User: The target is the lumazine-binding protein from Sphingobacterium hungaricum.

Target sequence: MKNLIKTIAFLSFLVFSMSSFAKTANPYKNASAPSIVDSYIQAVSMGNTKYSKYLFTEDFKFIQANKNSKQYNKKELTAFLKKQEGFIMNCETSYKIIEQNKDFSVAKVTMVFPSFTRTDYVTLSNSDKTWAITQVVTTFDNSRSFFQ

Starting nanobody, numbered sequentially along its chain: QVQLVESGGGLVQAGGSLRLSCAASGNLSDYYRMGWYRQTPGSQRELVATIEIYRGAGAGNTNYVDSVKGRFTISGDNAKNTVYLQMSSLKPEDTAVYYCNLFPLGYYDLFDNDYWGQGTQVTVSS

Predicted structure:
Amino acid sequence: MKNLIKTIAFLSFLVFSMSSFAKTANPYKNASAPSIVDSYIQAVSMGNTKYSKYLFTEDFKFIQANKNSKQYNKKELTAFLKKQEGFIMNCETSYKIIEQNKDFSVAKVTMVFPSFTRTDYVTLSNSDKTWAITQVVTTFDNSRSFFQ
Amino acid sequence: QVQLVESGGGLVQAGGSLRLSCAASGNLSDYYRMGWYRQTPGSQRELVATIEIYRGAGAGNTNYVDSVKGRFTISGDNAKNTVYLQMSSLKPEDTAVYYCNLFPLGYYDLFDNDYWGQGTQVTVSS
């Protein structure tokens, strides 16, 4: 009689397979502001664009200072970046954090191409330990390049 | 605003060679990616080869689909705004319509749609 209880207990072992209830997590949760800037550079110049939608706030603006401040939203930028997946731009990229506090950061990203230089002023904010890009103001200058 | 004129397609025996040309004209970007995609009936257009072009500074990075590496070479002539695809060791499976593409990457045309040629037929007989 006592050995039947062990057999029943064995049959009650059901592996509850937690099918992945995890939706696509934001890979930049808890990332630092410099880490977000690095990932921005990877997206815009190195073709690493898979998670680029998580870099930007919903009200994000991309502003071209040299083009009557023409603006693009998050959807427009991320659609463009998707088309650049796997393409490495021929530029030398560097950046400098020019402003940083617990809520706010500004990075100056410089991209030197053969015939021009692009500079992106990347503004970031921190909400609930999540840094995201709120604005990029981009400019260009043809007086500085590889070959000059 | 940008026009692409393709040439150089045709019929060739397996093992043969062709050179495709694509001349770009109109309001060209300071920086763009040009190249070829190919399509067979019932399939999507697939990348073949691309080259980056910097007006006044020459060519940049190239990219090839694996199936053409070592057989196809893409090059540019900045003076003529023309890109060439030298196709060698052609196989029957290279038979397709080849479309020239130009993708603007310059500051003043960032986010503009790309441009396509009308296509040129390449037929490789066994």
């Amino acid at each position: 009689m006592k050995n039947l209880i062990k057999t029943i207990a064995f049959l009650s072992f059901l592996v509850f397979s937690m099918s992945s209830f995890a939706k696509t997590a934001n890979p930049y949760k808890n990332a630092s502001a410099p880490s977000i800037v690095d990932s921005y550079i990877q997206a815009v110049s190195m073709g690493n664009t898979k998670y680029s939608k998580y870099l930007f706030t919903e009200d994000f603006k991309f502003i071209q200072a040299n083009k009557n401040s023409k603006q693009y939203n998050k959807k427009e930028l991320t659609a463009f970046l998707k088309k650049q997946e796997g393409f490495i731009m021929n530029c030398e990229t560097s950046y400098k954090i020019i402003e940083q506090n617990k809520d706010f950061s500004v990075a100056k990203v410089t991209m030197v191409f053969p015939s021009f230089t692009r500079t992106d002023y990347v503004t970031l904010s921190n909400s609930d330990k999540t840094w995201a890009i709120t604005q990029v103001v981009t400019t260009f200058d043809n007086s500085r390049s590889f070959f000059q | 605003q940008v026009q692409l004129v393709e040439s150089g397609g045709g019929l060739v025996q397996a093992g043969g060679s062709l050179r495709l040309s694509c001349a770009a004209s109109g309001n060209l970007s300071d920086y763009y990616r040009m190249g070829w995609y190919r399509q067979t009936p019932g399939s999507q257009r697939e990348l073949v080869a691309t080259i980056e072009i910097y007006r006044g500074a020459g060519a940049g990075n190239t990219n090839y689909v694996d199936s053409v590496k070592g057989r196809f070479t893409i090059s540019g002539d900045n003076a003529k705004n023309t890109v060439y695809l030298q196709m060698s060791s052609l196989k029957p499976e290279d038979t397709a319509v080849y479309y020239c593409n130009l993708f603007p990457l310059g500051y003043y045309d960032l986010f503009d749609n790309d441009y396509w040629g009308q296509g040129t037929q390449v037929t490789v007989s066994s």

All structures and binding effects here are computed predictions, not experimental measurements.

Would the Thr50Leu variant be predicted to bind better or worse than the starting design?

Reply: Far worse, so the starting design remains the incumbent. In CDR2, Thr50 only grazes target Phe87. Leucine packs against that ring, but binder Ala57 loses target Pro114, and binder Tyr107 stops packing against target Gln64 and Thr138. The extra bulk may shift the wider fit.

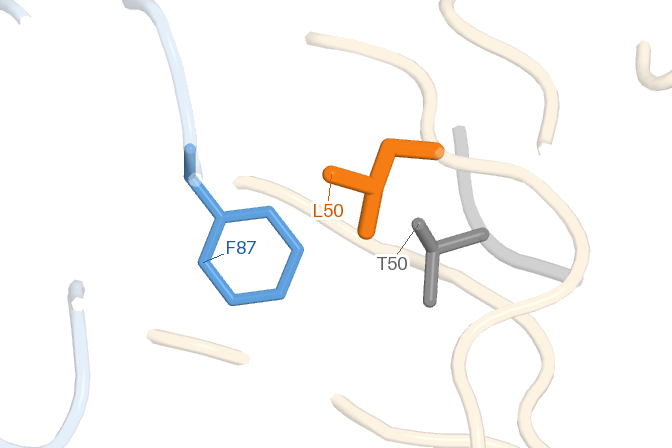
Thr50Leu beside target Phe87, with the old side chain gray, the new one orange and the target blue. These views use one predicted model apiece and draw its polar contacts as dashes; the text follows the consensus of the predictions, so the two can differ.

User: Is predicted complex formation favoured or disfavoured by Arg33Ile?

Reply: Strongly disfavoured. Arg33 in CDR1 hydrogen-bonds to target Gln84 and lies against target Phe87. With isoleucine, no reliable binding arrangement emerges. This site probably needs a long side chain with a polar tip.

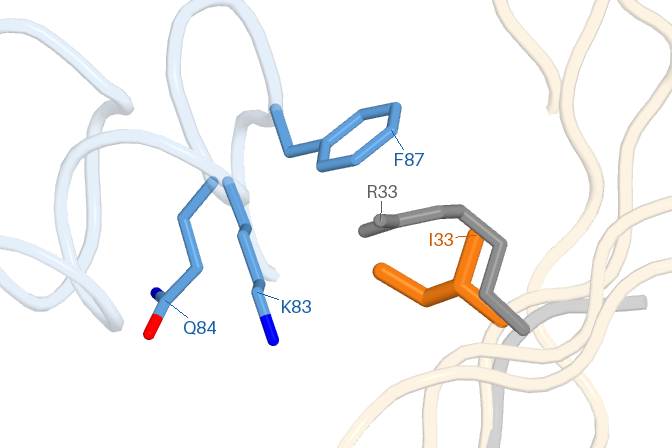
Arg33Ile with target Lys83, Gln84 and Phe87.

User: Suppose Phe103Arg were present. Would the predicted binding be poorer?

Reply: Yes, poorer. Phe103 in CDR3 rests against Phe80 and Lys83 on a target helix. Arginine keeps the Lys83 contact and hydrogen-bonds to that residue's backbone and to target Gln84, but gives up Phe80. Here the new bonds apparently fail to repay the lost nonpolar packing.

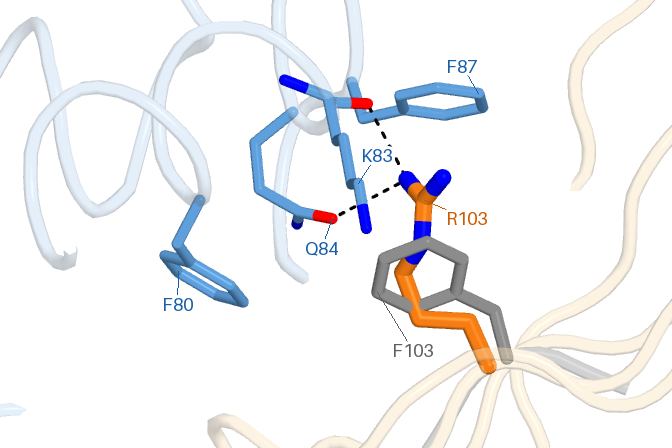
Phe103Arg with target Phe80, Lys83, Gln84 and Phe87.

User: Would Leu105Phe/Tyr107Ser/Tyr108Phe/Leu110Ile be expected to bind better or worse than the incumbent?

Reply: Far worse. In the incumbent's CDR3, Leu105 and Leu110 cover target Phe80, Tyr108 meets target Lys67, and Tyr107 hydrogen-bonds to the target backbone at Ala65, Asn66 and Thr138. The variant cannot be placed with confidence. Serine's short reach may matter, but no single replacement can be blamed.

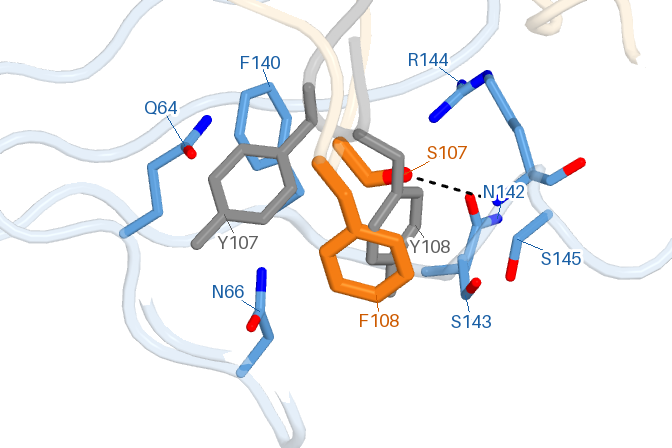
Tyr107Ser and Tyr108Phe with target residues including Gln64, Asn66, Phe140 and Asn142.

User: Does Tyr31Asn/Tyr107Phe/Tyr108Lys/Leu110Ile favour or disfavour the modelled complex?

Reply: It strongly disfavours it. Tyr31 in CDR1 normally sits against target Phe113 and Phe116, and binder Leu110 against target Phe62 and Phe80. The variant removes the rings at 31 and 108 and the hydroxyl at 107, and changes the branching at 110. It yields no dependable structure, and these effects cannot be separated.

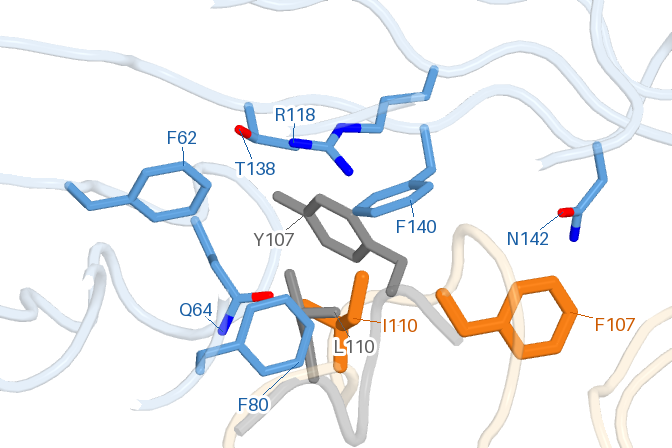
Tyr107Phe and Leu110Ile with target residues including Phe62, Gln64, Phe80 and Phe140.

User: With Leu110Met, would the nanobody be a poorer binder in the predictions?

Reply: No, a better one, and this variant becomes the incumbent. Methionine touches target Phe62 and Phe80 just as leucine does. Its flexible, unbranched chain may settle more easily against the rings in this design, though the contacts alone do not explain the gain.

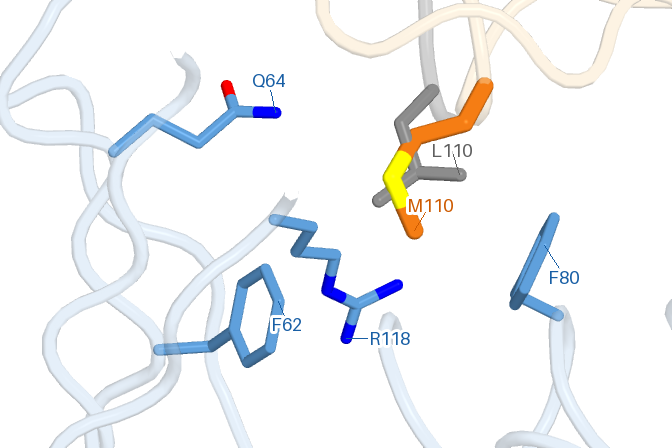
Leu110Met with target Phe62, Gln64, Phe80 and Arg118.

User: Would adding Phe111Met give better or worse predicted binding?

Reply: Worse. Phe111 in CDR3 nestles among target Phe62, Tyr72, Glu76, Leu77 and Phe80. Methionine keeps most of these but misses Phe62, while binder Tyr108 loses target Lys67. A broad ring seems to fill this largely nonpolar pocket better than a slender chain.

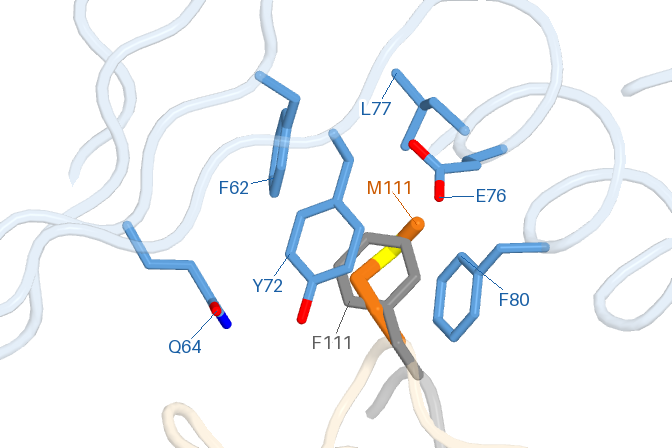
Phe111Met with target Phe62, Gln64, Tyr72, Glu76, Leu77 and Phe80.

User: With Met110 in place, is computed complex formation favoured or disfavoured by Phe103Arg?

Reply: Neither; it is about the same, and the incumbent keeps Phe103. Arginine again trades packing against target Phe80 for hydrogen bonds to target Gln84 and the Lys83 backbone. These contacts do not show why the same trade is costly alongside Leu110 but neutral here.

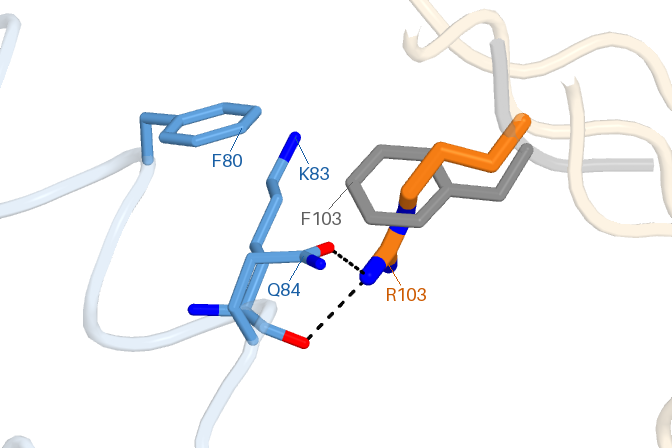
Phe103Arg with target Phe80, Lys83 and Gln84.

User: Suppose Phe111Val were present. Would modelled binding suffer?

Reply: Yes, greatly. Valine reaches only target Glu76, leaving the pocket's aromatic residues behind. The binder also shifts: its Arg33 loses the hydrogen bond to target Gln84 and its Leu105 moves from target Phe80 to Gln84, while its Arg55 backbone gains a bond to target Ser115. Valine is probably too small to anchor the loop.

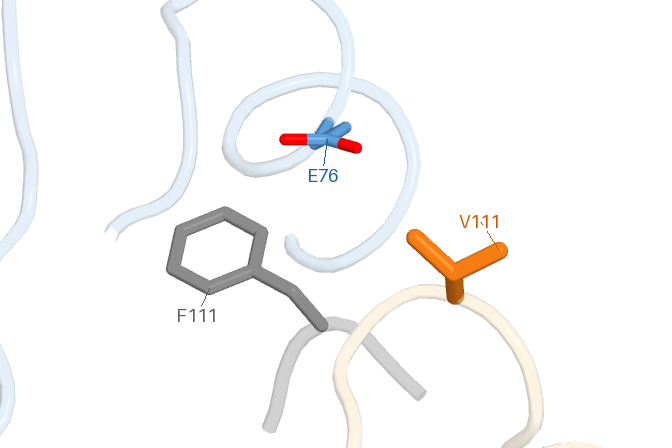
Phe111Val with target Glu76, the old binder laid onto the new pose.

User: Would Met110Glu be predicted to bind better or worse than the incumbent?

Reply: Far worse. Methionine lies against target Phe62 and Phe80, whereas glutamate gives no trustworthy complex. Taking a carboxylate out of water and setting it against those rings is likely to be costly.

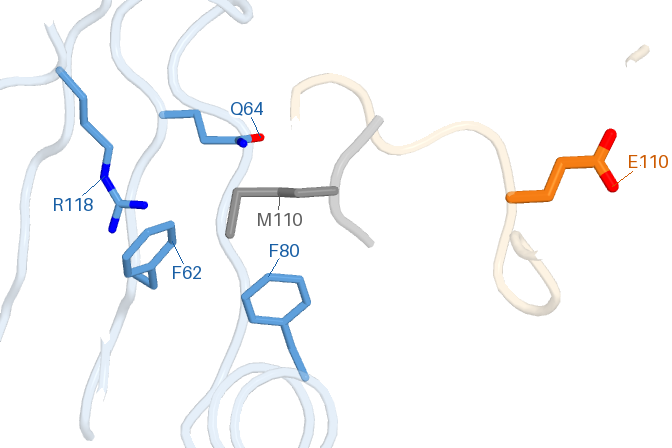
Met110Glu laid onto the earlier design's pose, with target Phe62, Gln64, Phe80 and Arg118.

User: Is the predicted complex favoured or disfavoured by Thr50Leu on the Met110 incumbent?

Reply: Favoured, making this the new incumbent. Leu50 again packs against target Phe87, but now binder Glu52 also settles against target Phe87 and Met89 and hydrogen-bonds to the Asn90 backbone. That may outweigh the losses, which include binder Leu47's contact with Phe87 and binder Tyr107's bond to target Asn66. Only position 110 distinguishes this from the earlier Thr50Leu variant, so a residue in another loop reverses the replacement's predicted effect.

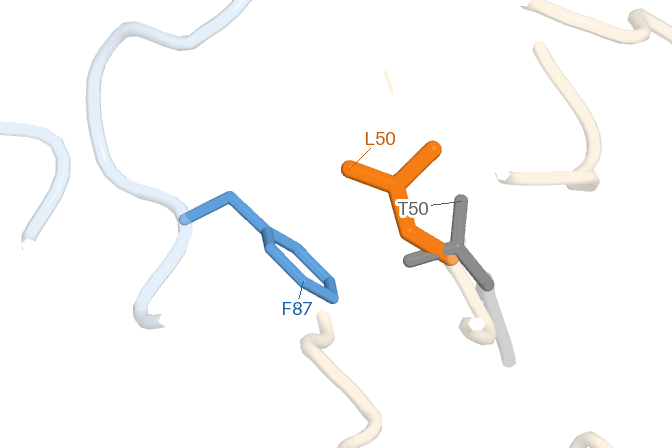
Thr50Leu with target Phe87.

User: Would Arg33Lys/Tyr54Trp/Phe103Leu/Tyr107Arg be expected to make a poorer binder?

Reply: No, a better one, and all four replacements carry forward. Like arginine, Lys33 bonds to the backbone of target Lys83 and lies on Phe87, though the Gln84 bond goes. Trp54 in CDR2 keeps target Pro114 but gives up Phe113, Phe116 and the Asn90 backbone bond. Leu103 still covers target Phe80 and Lys83.

Arg107 keeps target Phe140 and exchanges tyrosine's contacts around target Gln64 and Thr138 for packing against Phe116 and a hydrogen bond to Asn142, while its backbone bonds to target Asn66. Arginine's flat, charged tip can suit aromatic surfaces with polar edges, but the gain belongs to the set as a whole.

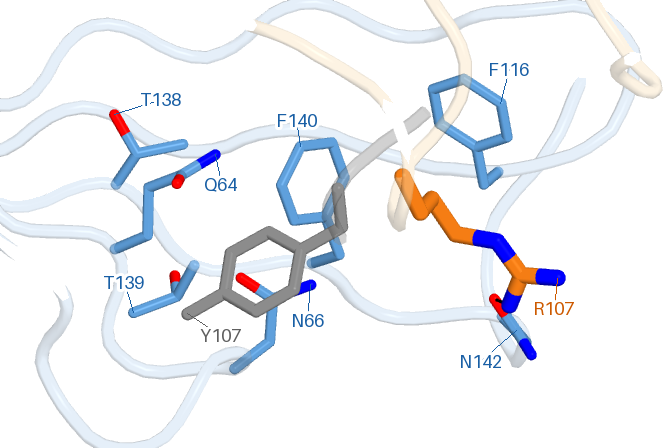
Tyr107Arg with target Gln64, Asn66, Phe116, Thr138, Thr139, Phe140 and Asn142.

User: Would Phe111Asp bind better or worse in the predictions?

Reply: Far worse. Phe111 is surrounded by target Phe62, Tyr72, Leu77 and Phe80, and with aspartate the binder finds no convincing placement. A short, charged side chain presumably leaves the pocket unfilled and resists burial.

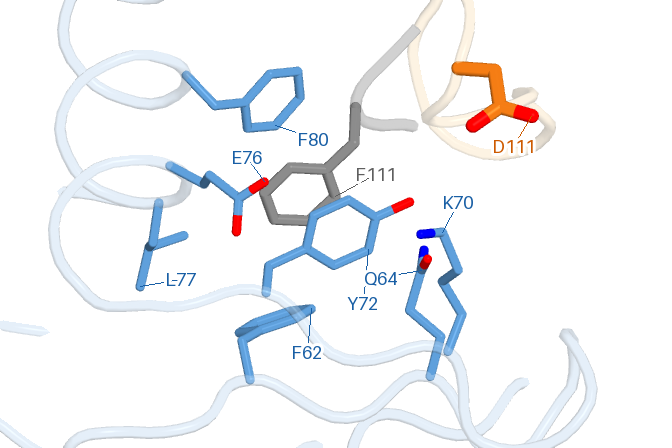
Phe111Asp laid onto the earlier design's pose, with target residues including Phe62, Tyr72, Leu77 and Phe80.

User: Is modelled complex formation favoured or disfavoured by the reversal Met110Leu?

Reply: Neither; it is essentially unaffected, so Met110 stays. Methionine now touches target Phe62, Phe80 and Phe140. Leucine keeps only Phe80, but its backbone gains a hydrogen bond to target Gln64, which may compensate. Methionine's advantage appears to depend on the rest of the binder.

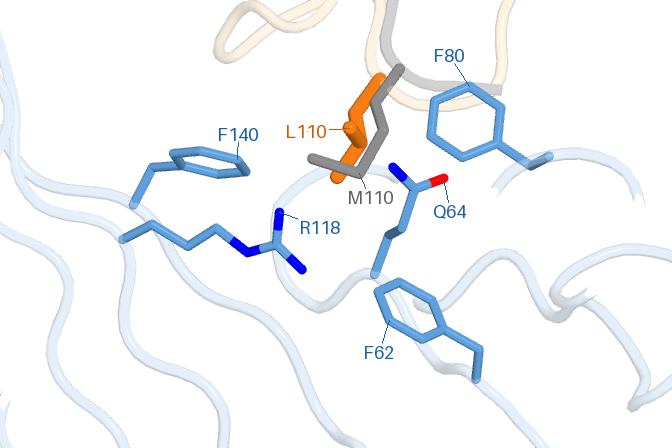
Met110Leu with target Phe62, Gln64, Phe80, Arg118 and Phe140.

User: Suppose Tyr108Glu were present. Would predicted binding weaken?

Reply: Yes, it would. Tyr108 only brushes target Asn66 and Lys67. Glu108 bonds to Lys67 through its own backbone, and binder Tyr31 and Met110 gain contacts. However, binder Glu52 loses its packing against target Met89 and its bond to Asn90, and binder Leu105 leaves target Phe80. A lightly engaged residue may still help position the others.

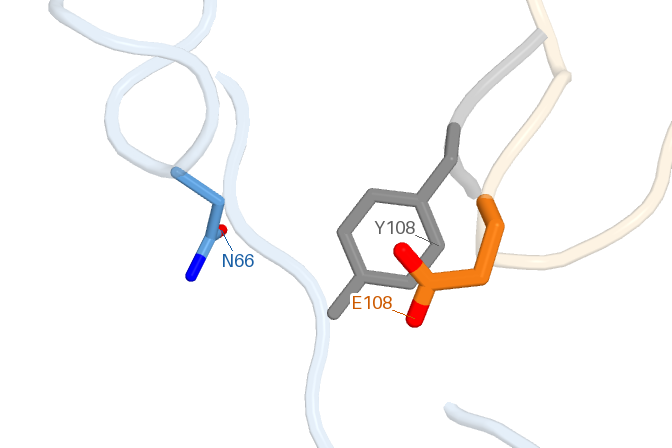
Tyr108Glu with target Asn66.

User: Would Tyr31Phe/Glu52Arg/Leu103Phe/Asp112Gly be expected to bind better or worse than the incumbent?

Reply: Far worse, with no reliable bound structure. In the incumbent, Tyr31 meets target Phe113, Glu52 lies along target Phe87, Met89 and Asn90, and Leu103 covers target Phe80 and Lys83. Asp112 in CDR3 has no lasting target contact. Reversing the charge at 52 or loosening the loop with glycine could be responsible, but neither is tested alone.

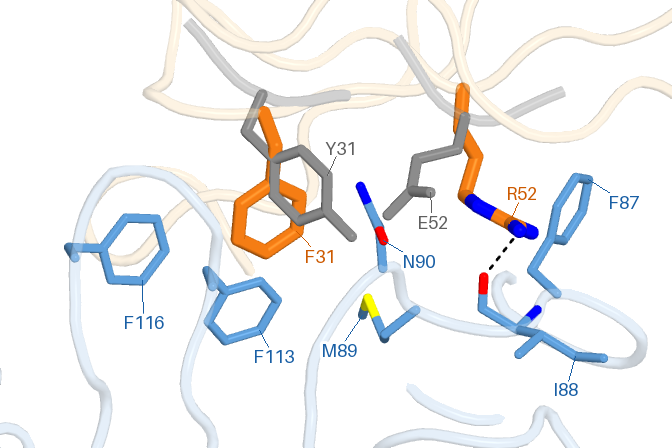
Glu52Arg and Tyr31Phe with target Phe87, Ile88, Met89, Asn90, Phe113 and Phe116.

User: Does Leu103Ile favour or disfavour the predicted complex?

Reply: It disfavours it, so Leu103 stays. Leucine packs against target Phe80 and Lys83, while isoleucine merely skims target Gln84. Binder Lys33 switches its bond from the target Lys83 backbone to Gln84, and binder Leu50 and Asn63 lose target Gly86. Branching nearer the backbone probably keeps isoleucine from lying against the helix.

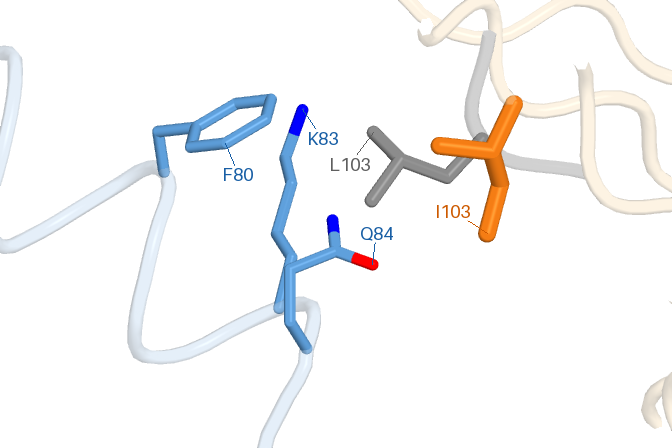
Leu103Ile with target Phe80, Lys83 and Gln84.

User: Which design is best overall, and what does this target want from a binder?

Reply: The best carries Arg33Lys/Thr50Leu/Tyr54Trp/Phe103Leu/Tyr107Arg/Leu110Met and is predicted to bind far better than the start, with a confidently modelled interface.

Final sequence: QVQLVESGGGLVQAGGSLRLSCAASGNLSDYYKMGWYRQTPGSQRELVALIEIWRGAGAGNTNYVDSVKGRFTISGDNAKNTVYLQMSSLKPEDTAVYYCNLLPLGRYDMFDNDYWGQGTQVTVSS

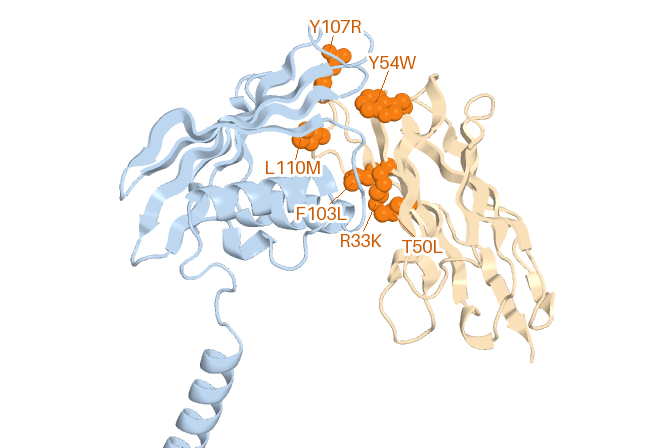
The whole final complex, with the target pale blue, the binder pale orange and side chains that differ from the start as orange spheres.

The predictions favour nonpolar CDR3 side chains over the target's aromatic patch around Phe62, Tyr72 and Phe80. Binder position 111 prefers phenylalanine to every alternative tried, and 110 takes methionine or, in the final setting, leucine. Binder Leu103 and Leu105 cover the target helix, where binder Asp114 forms a salt bridge with target Lys83.

Around target Phe87, the favoured binder has a long hydrogen-bond donor at 33, Glu52 reaching the target Asn90 backbone, and Leu50, whose benefit depends on the surrounding sequence. Binder Tyr31, Trp54 and Arg107 present broad side chains to target Phe113, Pro114, Phe116 and Phe140, though their separate contributions are unknown.

The predictions argue against shrinking binder position 111, placing an acid at 108, 110 or 111, and using isoleucine at 33 or 103. Added hydrogen bonds are no dependable substitute for packing against this target's aromatic rings.